# Side-chain substitutions in a minibinder against monooxygenase YcnE

The target, monooxygenase YcnE from Pseudomonadota: MATHMKTTALLKARPGKEGELIALLRSLASNSRSEPGNLRWDLWQDQHDETTFIIDELYSDIDSVQAHRATPHFRNYTSRINELATRTAVTSRPLDVVS

The starting minibinder, 94 residues long: SEKLTVRFIFAFKIRDGGKEIKFIIVFFTDSKGNPYALALEYAKGKIKYFLQTLSNSDDISKIKFKEITADEARDVLSRMGLSFEKVVKRLINQ

In silico complex, binder last:
């Protein structure tokens, strides 16, 4: 049985880049949700700091994470993200999760 | 002439801005076990080819990919024992 994989990303928009960042992230969300191995791609905004965002991703397995990273929408995202935001991400396996 | 080992193949389609984009992504390893992906992307009657060294890092600046030529993609596929023509036909006919 395949092990689900979660990617959690914290993004902080650079000054004046919030609108461009949101547009890029919405495009990435829509395209990522179309991947056969993507189970969830949710975009959250900090309730107090409108420049801070969380991406909550879930994939069927590690191979699906690698497939995500080989897509054109991921390449577009990586080509633009550093101009728009700082990014910290962790890809995690389940330790104690409710299915 | 290094032999490459296919691990698995993803074939899927997405819709981006009302445009359909078709993919085949071939995951493989070299003789030392290093992992790679070859991506074939079809949109608007054109195919693009990308070769990517896979990484376990969550730092996207360490993820390396390169657009390659059709001839380079053919060579990589042949080293896996795969026919370029059959893979392209599968891509287009999704």
């Amino acid at each position: 049985m395949a092990t689900h994989m979660k990617t959690t990303a914290l993004l902080k928009a650079r000054p004046g880049k919030e609108g461009e960042l949101i547009a890029l992230l919405r495009s990435l969300a829509s395209n990522s949700r179309s991947e056969p191995g993507n189970l969830r791609w949710d975009l959250w905004q900090d309730q107090h700091d409108e420049t801070t965002f969380i991406i909550d991703e879930l994939y069927s397995d590690i191979d699906s994470v690698q497939a995500h990273r080989a897509t054109p929408h991921f390449r577009n995202y990586t080509s633009r993200i550093n101009e728009l935001a700082t990014r910290t991400a962790v890809t995690s396996r389940p330790l104690d999760v409710v299915s | 002439s290094e032999k490459l080992t296919v691990r698995f193949i993803f074939a899927f389609k997405i819709r981006d801005g009302g445009k359909e984009i078709k993919f085949i992504i071939v995951f493989f390893t070299d003789s030392k076990g290093n992992p790679y992906a070859l991506a074939l992307e079809y949109a608007k009657g054109k195919i693009k080819y990308f070769l990517q060294t896979l990484s376990n890092s969550d730092d996207i600046s360490k993820i390396k990919f390169k657009e390659i030529t059709a001839d380079e993609a053919r060579d990589v596929l042949s080293r896996m024992g795969l026919s370029f023509e059959k893979v392209v036909k599968r891509l287009i006919n999704q």

The site centred on a mostly helical stretch of the target, running from acidic D61 and D63, past small A67 and A70, to P72 and basic R75. Target residues N31 to P36 and R87 to T91 completed it. The binder covered this surface with its strands and a loop.

Every structure and binding outcome described here was computed, not measured.

## 1. F8K

F8K, on the binder's first strand, was predicted to boost binding and became the running best. Phenylalanine had packed against target D63; lysine kept that contact and added salt bridges to target D61 and D63. A positive charge probably suited this acidic patch better than an aromatic ring.

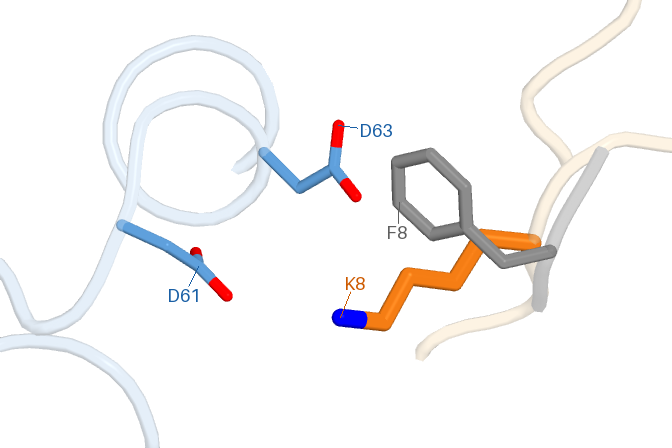
F8K beside target D61 and D63, with the old side chain gray, the new one orange and target residues blue. The close-ups each come from a single predicted structure, whose polar contacts are dashed; some don't hold up in repeat predictions, and the text doesn't count them.

## 2. Q52V

The modelled interface improved with Q52V, on the fourth strand, and the substitution was kept. Valine gave up glutamine's hydrogen bond to the backbone of target R69 but still rested on target A70. A compact nonpolar partner for that alanine apparently outweighed the lost bond.

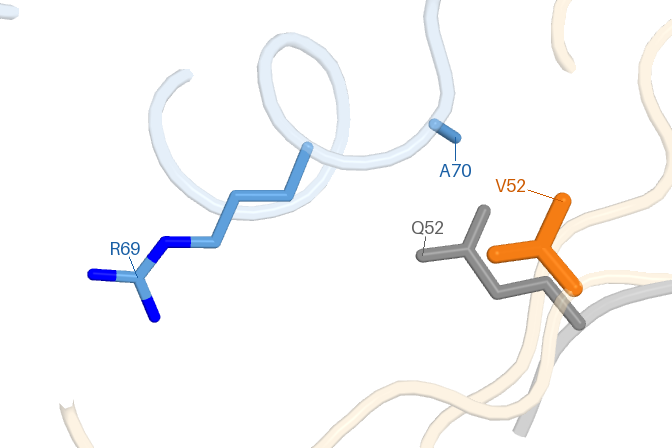
Q52V with target R69 and A70.

## 3. F65E

F65E, on the fifth strand, was predicted to be tolerated, leaving the running best unchanged. Glutamate lost the ring's contacts with target A70 and F74 but formed a salt bridge to target R75. Binder E41 lost its own bridge to that arginine, so one ion pair may simply have replaced another.

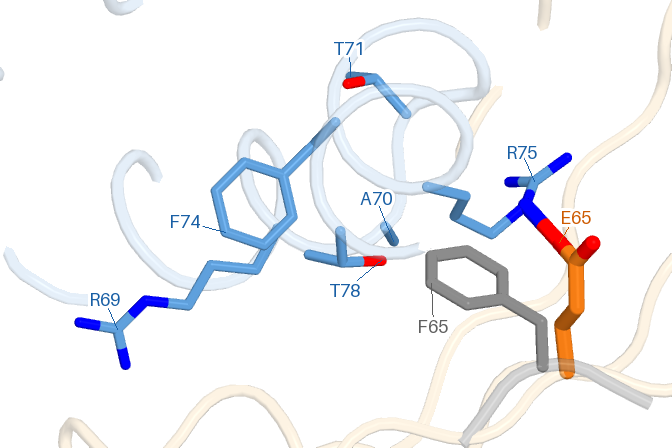
F65E near target A70, F74 and R75.

## 4. D16L

D16L, on the first strand, ranked better and was carried forward. Aspartate had made no lasting contact, whereas leucine reached target P72 and N76. Covering the nonpolar proline ring was a plausible source of the gain.

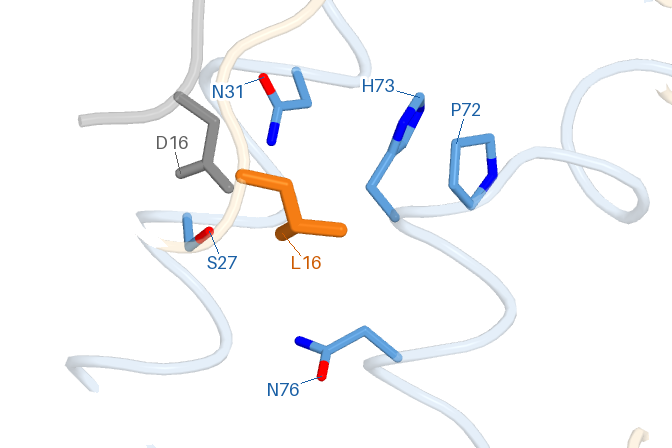
D16L among target P72, H73 and N76.

## 5. V52E

The modelled interface deteriorated sharply with V52E. Glutamate only grazed target A70, where valine had packed, and binder I25 also lost contact with that alanine. The likely cost was a charge placed against a methyl group, with nothing to compensate for displaced water.

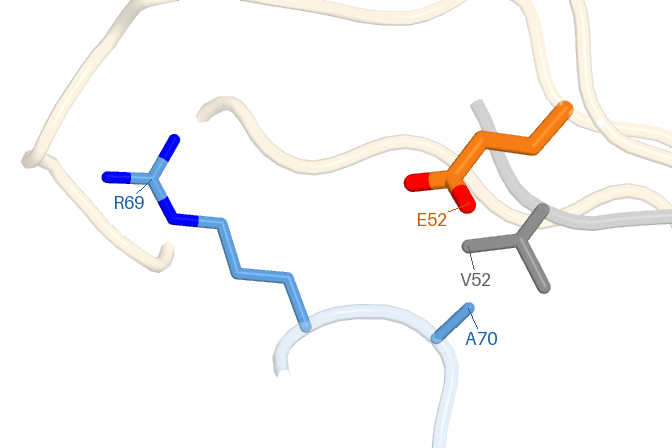
V52E beside target R69 and A70.

## 6. R15K

R15K, on the first strand, ranked about level and was not adopted. Both residues hydrogen-bonded to target N31 through their backbone, which probably explained why the exchange mattered little.

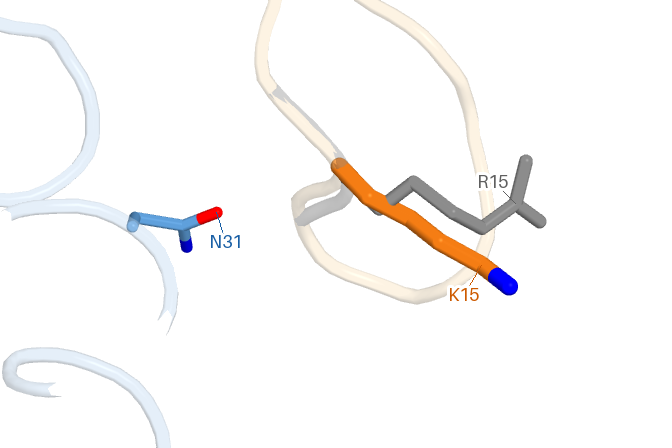
R15K next to target N31.

## 7. F65L

F65L was predicted to diminish binding. Leucine stayed against target R75 but lost target A70, as did binder I25. Glutamate at position 65 had also lost that contact without penalty, perhaps compensated by a salt bridge that leucine could not make.

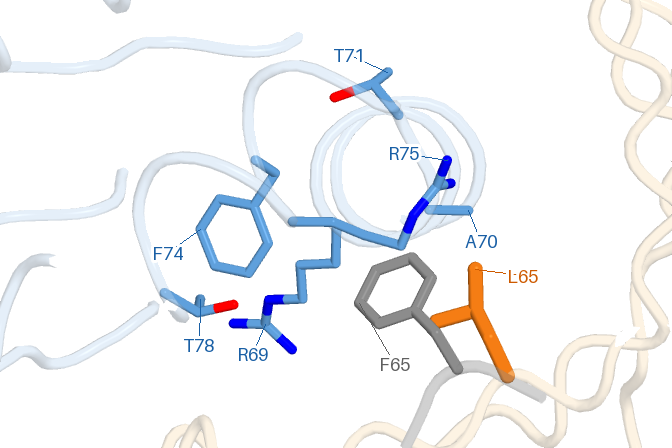
F65L with target A70, F74 and R75.

## 8. V52I

V52I ranked worse than the running best. Isoleucine touched target A70 just as valine had, so the contacts did not explain the result. Its extra carbon may have crowded a close fit.

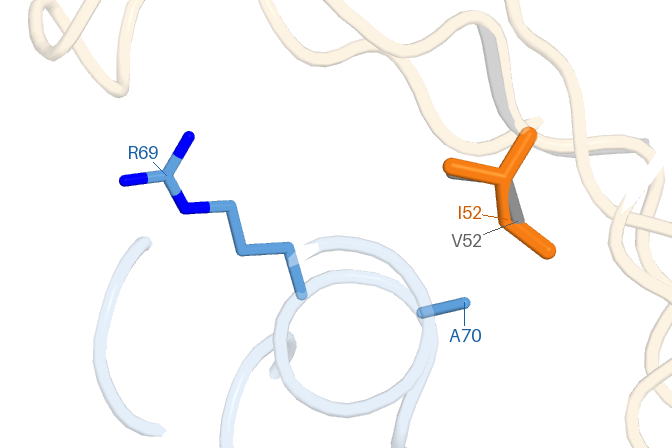
V52I near target R69 and A70.

## 9. E41R

E41R, on the third strand, was expected to reduce affinity. Glutamate had lain against target P72 and paired with target R75; arginine held no stable contact, and binder F50 lost its packing on target R75 too. The charge reversal probably turned attraction into repulsion.

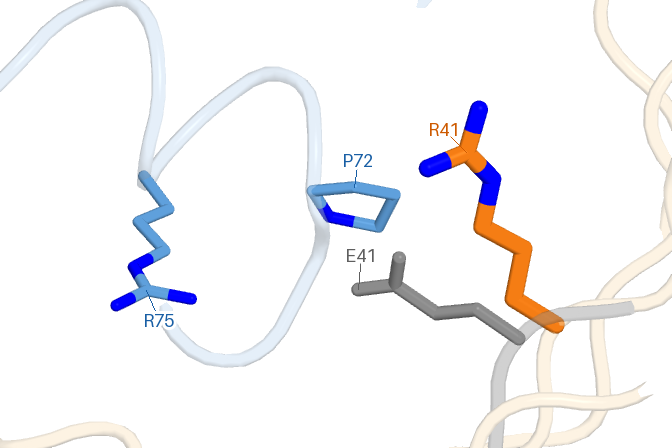
E41R beside target P72 and R75.

## 10. L54F

L54F, in the loop after the fourth strand, was predicted to be damaging. Leucine had touched target Q66 and R69, while phenylalanine touched Q66 and A70. Binder R7 and K8 also lost some contacts, hinting that the bulky ring shifted how the binder sat.

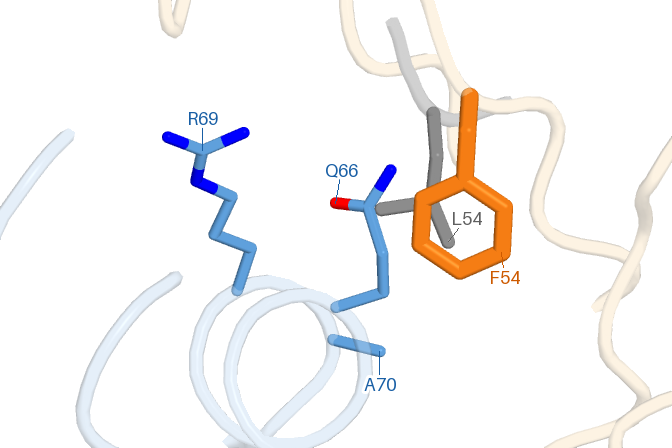
L54F among target Q66, R69 and A70.

## 11. L54Y

L54Y also ranked worse. Tyrosine gained a hydrogen bond to the backbone of target Q66 but left target R69, and binder S55 lost its backbone bond to Q66. Together, the two aromatic variants suggested that a large ring fitted poorly here.

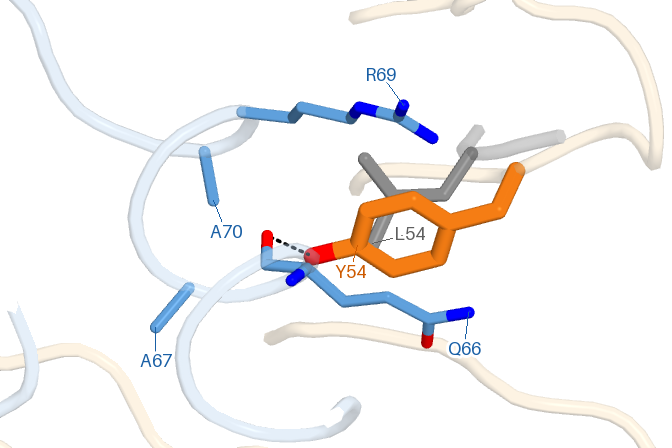
L54Y with target Q66, A67, R69 and A70.

## 12. K8R

With K8R the modelled interface was about as good, and lysine stayed. Arginine preserved the salt bridge to target D61 and packing on D63, though not the hydrogen bond lysine had by then formed to target S64. Positive charge seemed to matter more than shape.

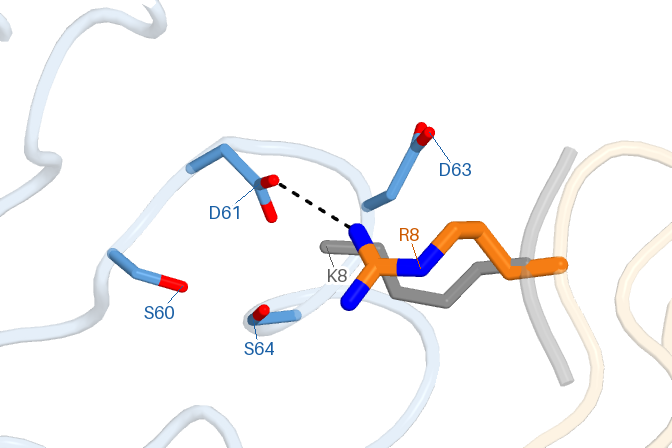
K8R near target D61, D63 and S64.

## 13. F27V

F27V, on the second strand, was expected to enhance affinity and joined the running best. Phenylalanine had contacted target D63 and Q66; valine contacted Q66 and A67, while binder F10 picked up target D63. The smaller, strand-favoring side chain may have let the sheet settle against the helix.

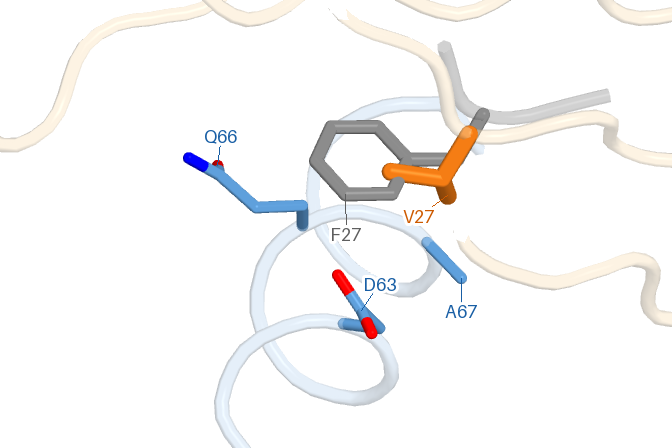
F27V beside target D63, Q66 and A67.

## 14. I25T

I25T, on the same strand, left the ranking essentially unchanged and was not kept. Threonine retained target A67 but lost A70 and T71. New contacts from binder F12, I14 and F23 to target H73, P72 and T71, respectively, may have made up the difference.

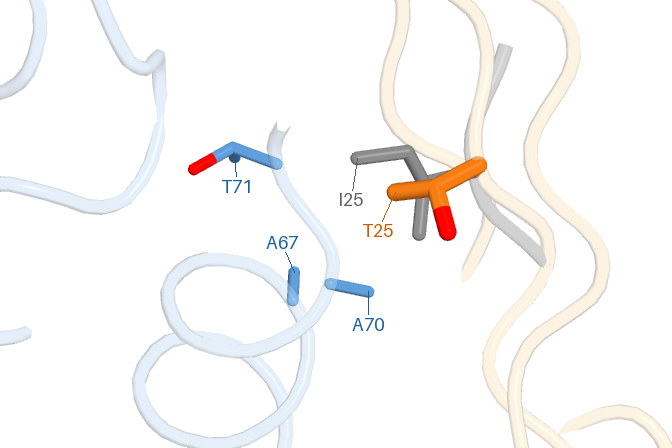
I25T with target A67, A70 and T71.

## 15. F65V

F65V was predicted to be tolerated, and phenylalanine remained. Valine kept target R75 and lost target A70, just as leucine had in an earlier background. The contacts of position 65 alone therefore did not explain why only leucine ranked worse.

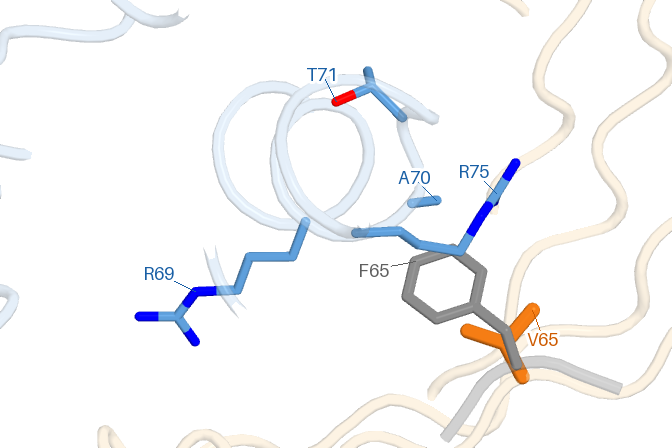
F65V near target A70 and R75.

## 16. F23V

F23V, on the second strand, was predicted to be advantageous and became the running best. Valine maintained the packing on target P72, and binder I14 now reached that proline as well. Removing the ring possibly let neighboring side chains close around it.

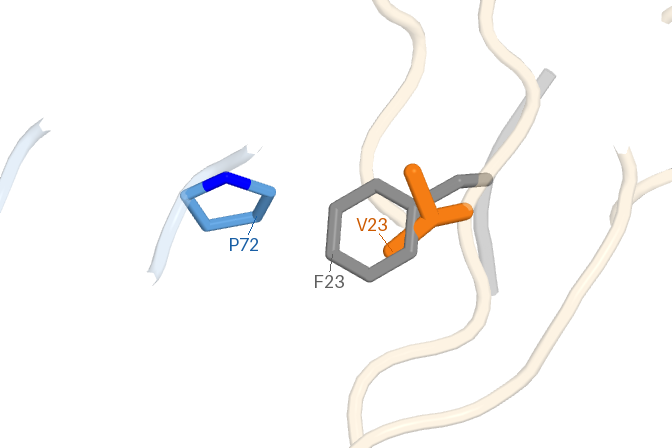
F23V next to target P72.

## 17. L54Q

L54Q ranked about the same, so leucine was retained. Like tyrosine, glutamine bonded to the backbone of target Q66, left target R69 and cost binder S55 its bond to Q66. Its neutral result pointed to ring bulk as the likelier problem with the aromatics.

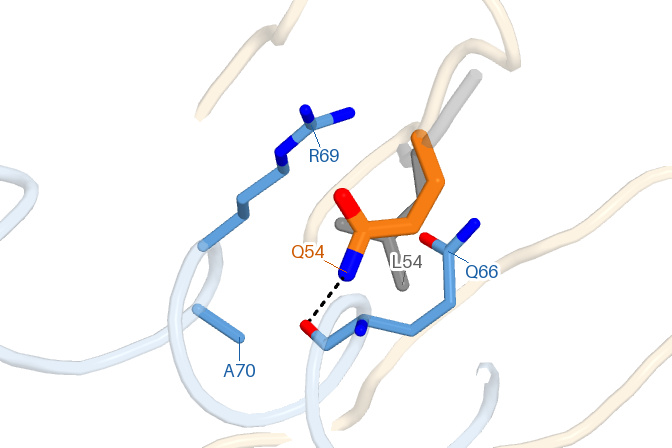
L54Q among target Q66, R69 and A70.

## 18. R7A

R7A, on the first strand, was expected to leave affinity unchanged and was not adopted. Arginine had packed against target D63 and formed a salt bridge with it, whereas alanine scarcely reached it. That bridge apparently added little, perhaps because binder K8 already engaged the acidic patch.

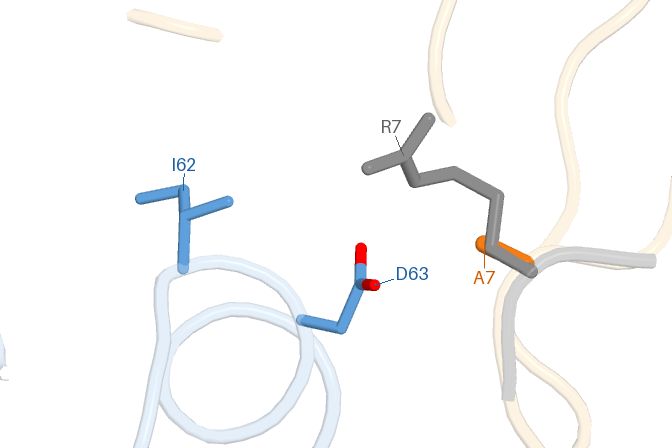
R7A beside target I62 and D63.

## 19. L16F

L16F ranked level with the running best and did not replace it. Phenylalanine exchanged leucine's contact with target P72 for target H73 and N76, suggesting that this patch could accept a hydrophobic group in more than one way.

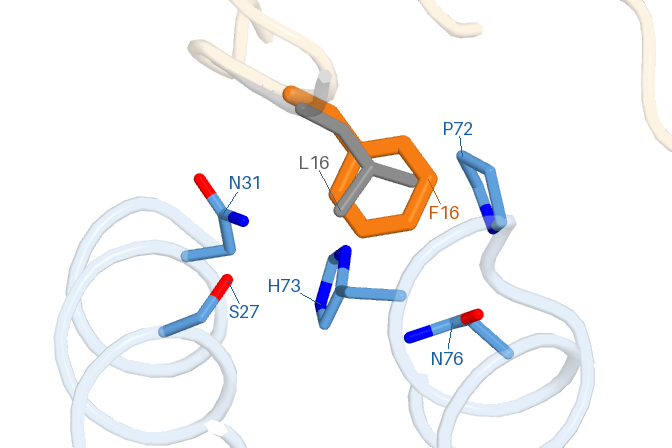
L16F with target P72, H73 and N76.

## The final design and the target's preferences

The overall best design carried F8K/D16L/F23V/F27V/Q52V. It ranked far better than the start, and its interface was predicted with confidence.

Its sequence: SEKLTVRKIFAFKIRLGGKEIKVIIVVFTDSKGNPYALALEYAKGKIKYFLVTLSNSDDISKIKFKEITADEARDVLSRMGLSFEKVVKRLINQ

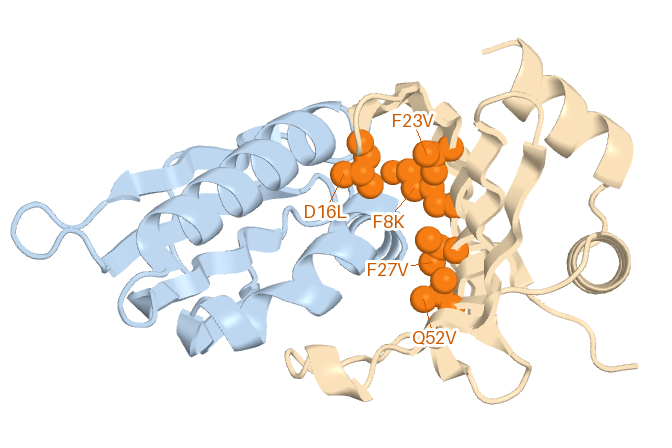
The final complex, with the target pale blue, the binder pale orange and side chains that differ from the start as orange spheres.

The predictions favored compact nonpolar side chains over the target's helical surface: valine at binder positions 23, 27 and 52, facing target P72, Q66 and A67, and A70, respectively. Binder position 16 did better with leucine or phenylalanine than with aspartate. Around this core, they favored complementary charges, with lysine or arginine at binder position 8 for target D61 and D63, and glutamate at 41 for target R75.

Binder F10, F12 and I14, and loop residues D58, I60 and I63, also made up much of the modelled interface, but were never varied. Binder positions 7, 15 and 25 each accepted the one alternative tried, and position 65 accepted glutamate or valine.

The predictions argued most strongly against glutamate at binder position 52, where even isoleucine was unfavorable. They also favored avoiding arginine at 41, leucine at 65, aromatic rings at 54, and phenylalanine at 8, 23 and 27.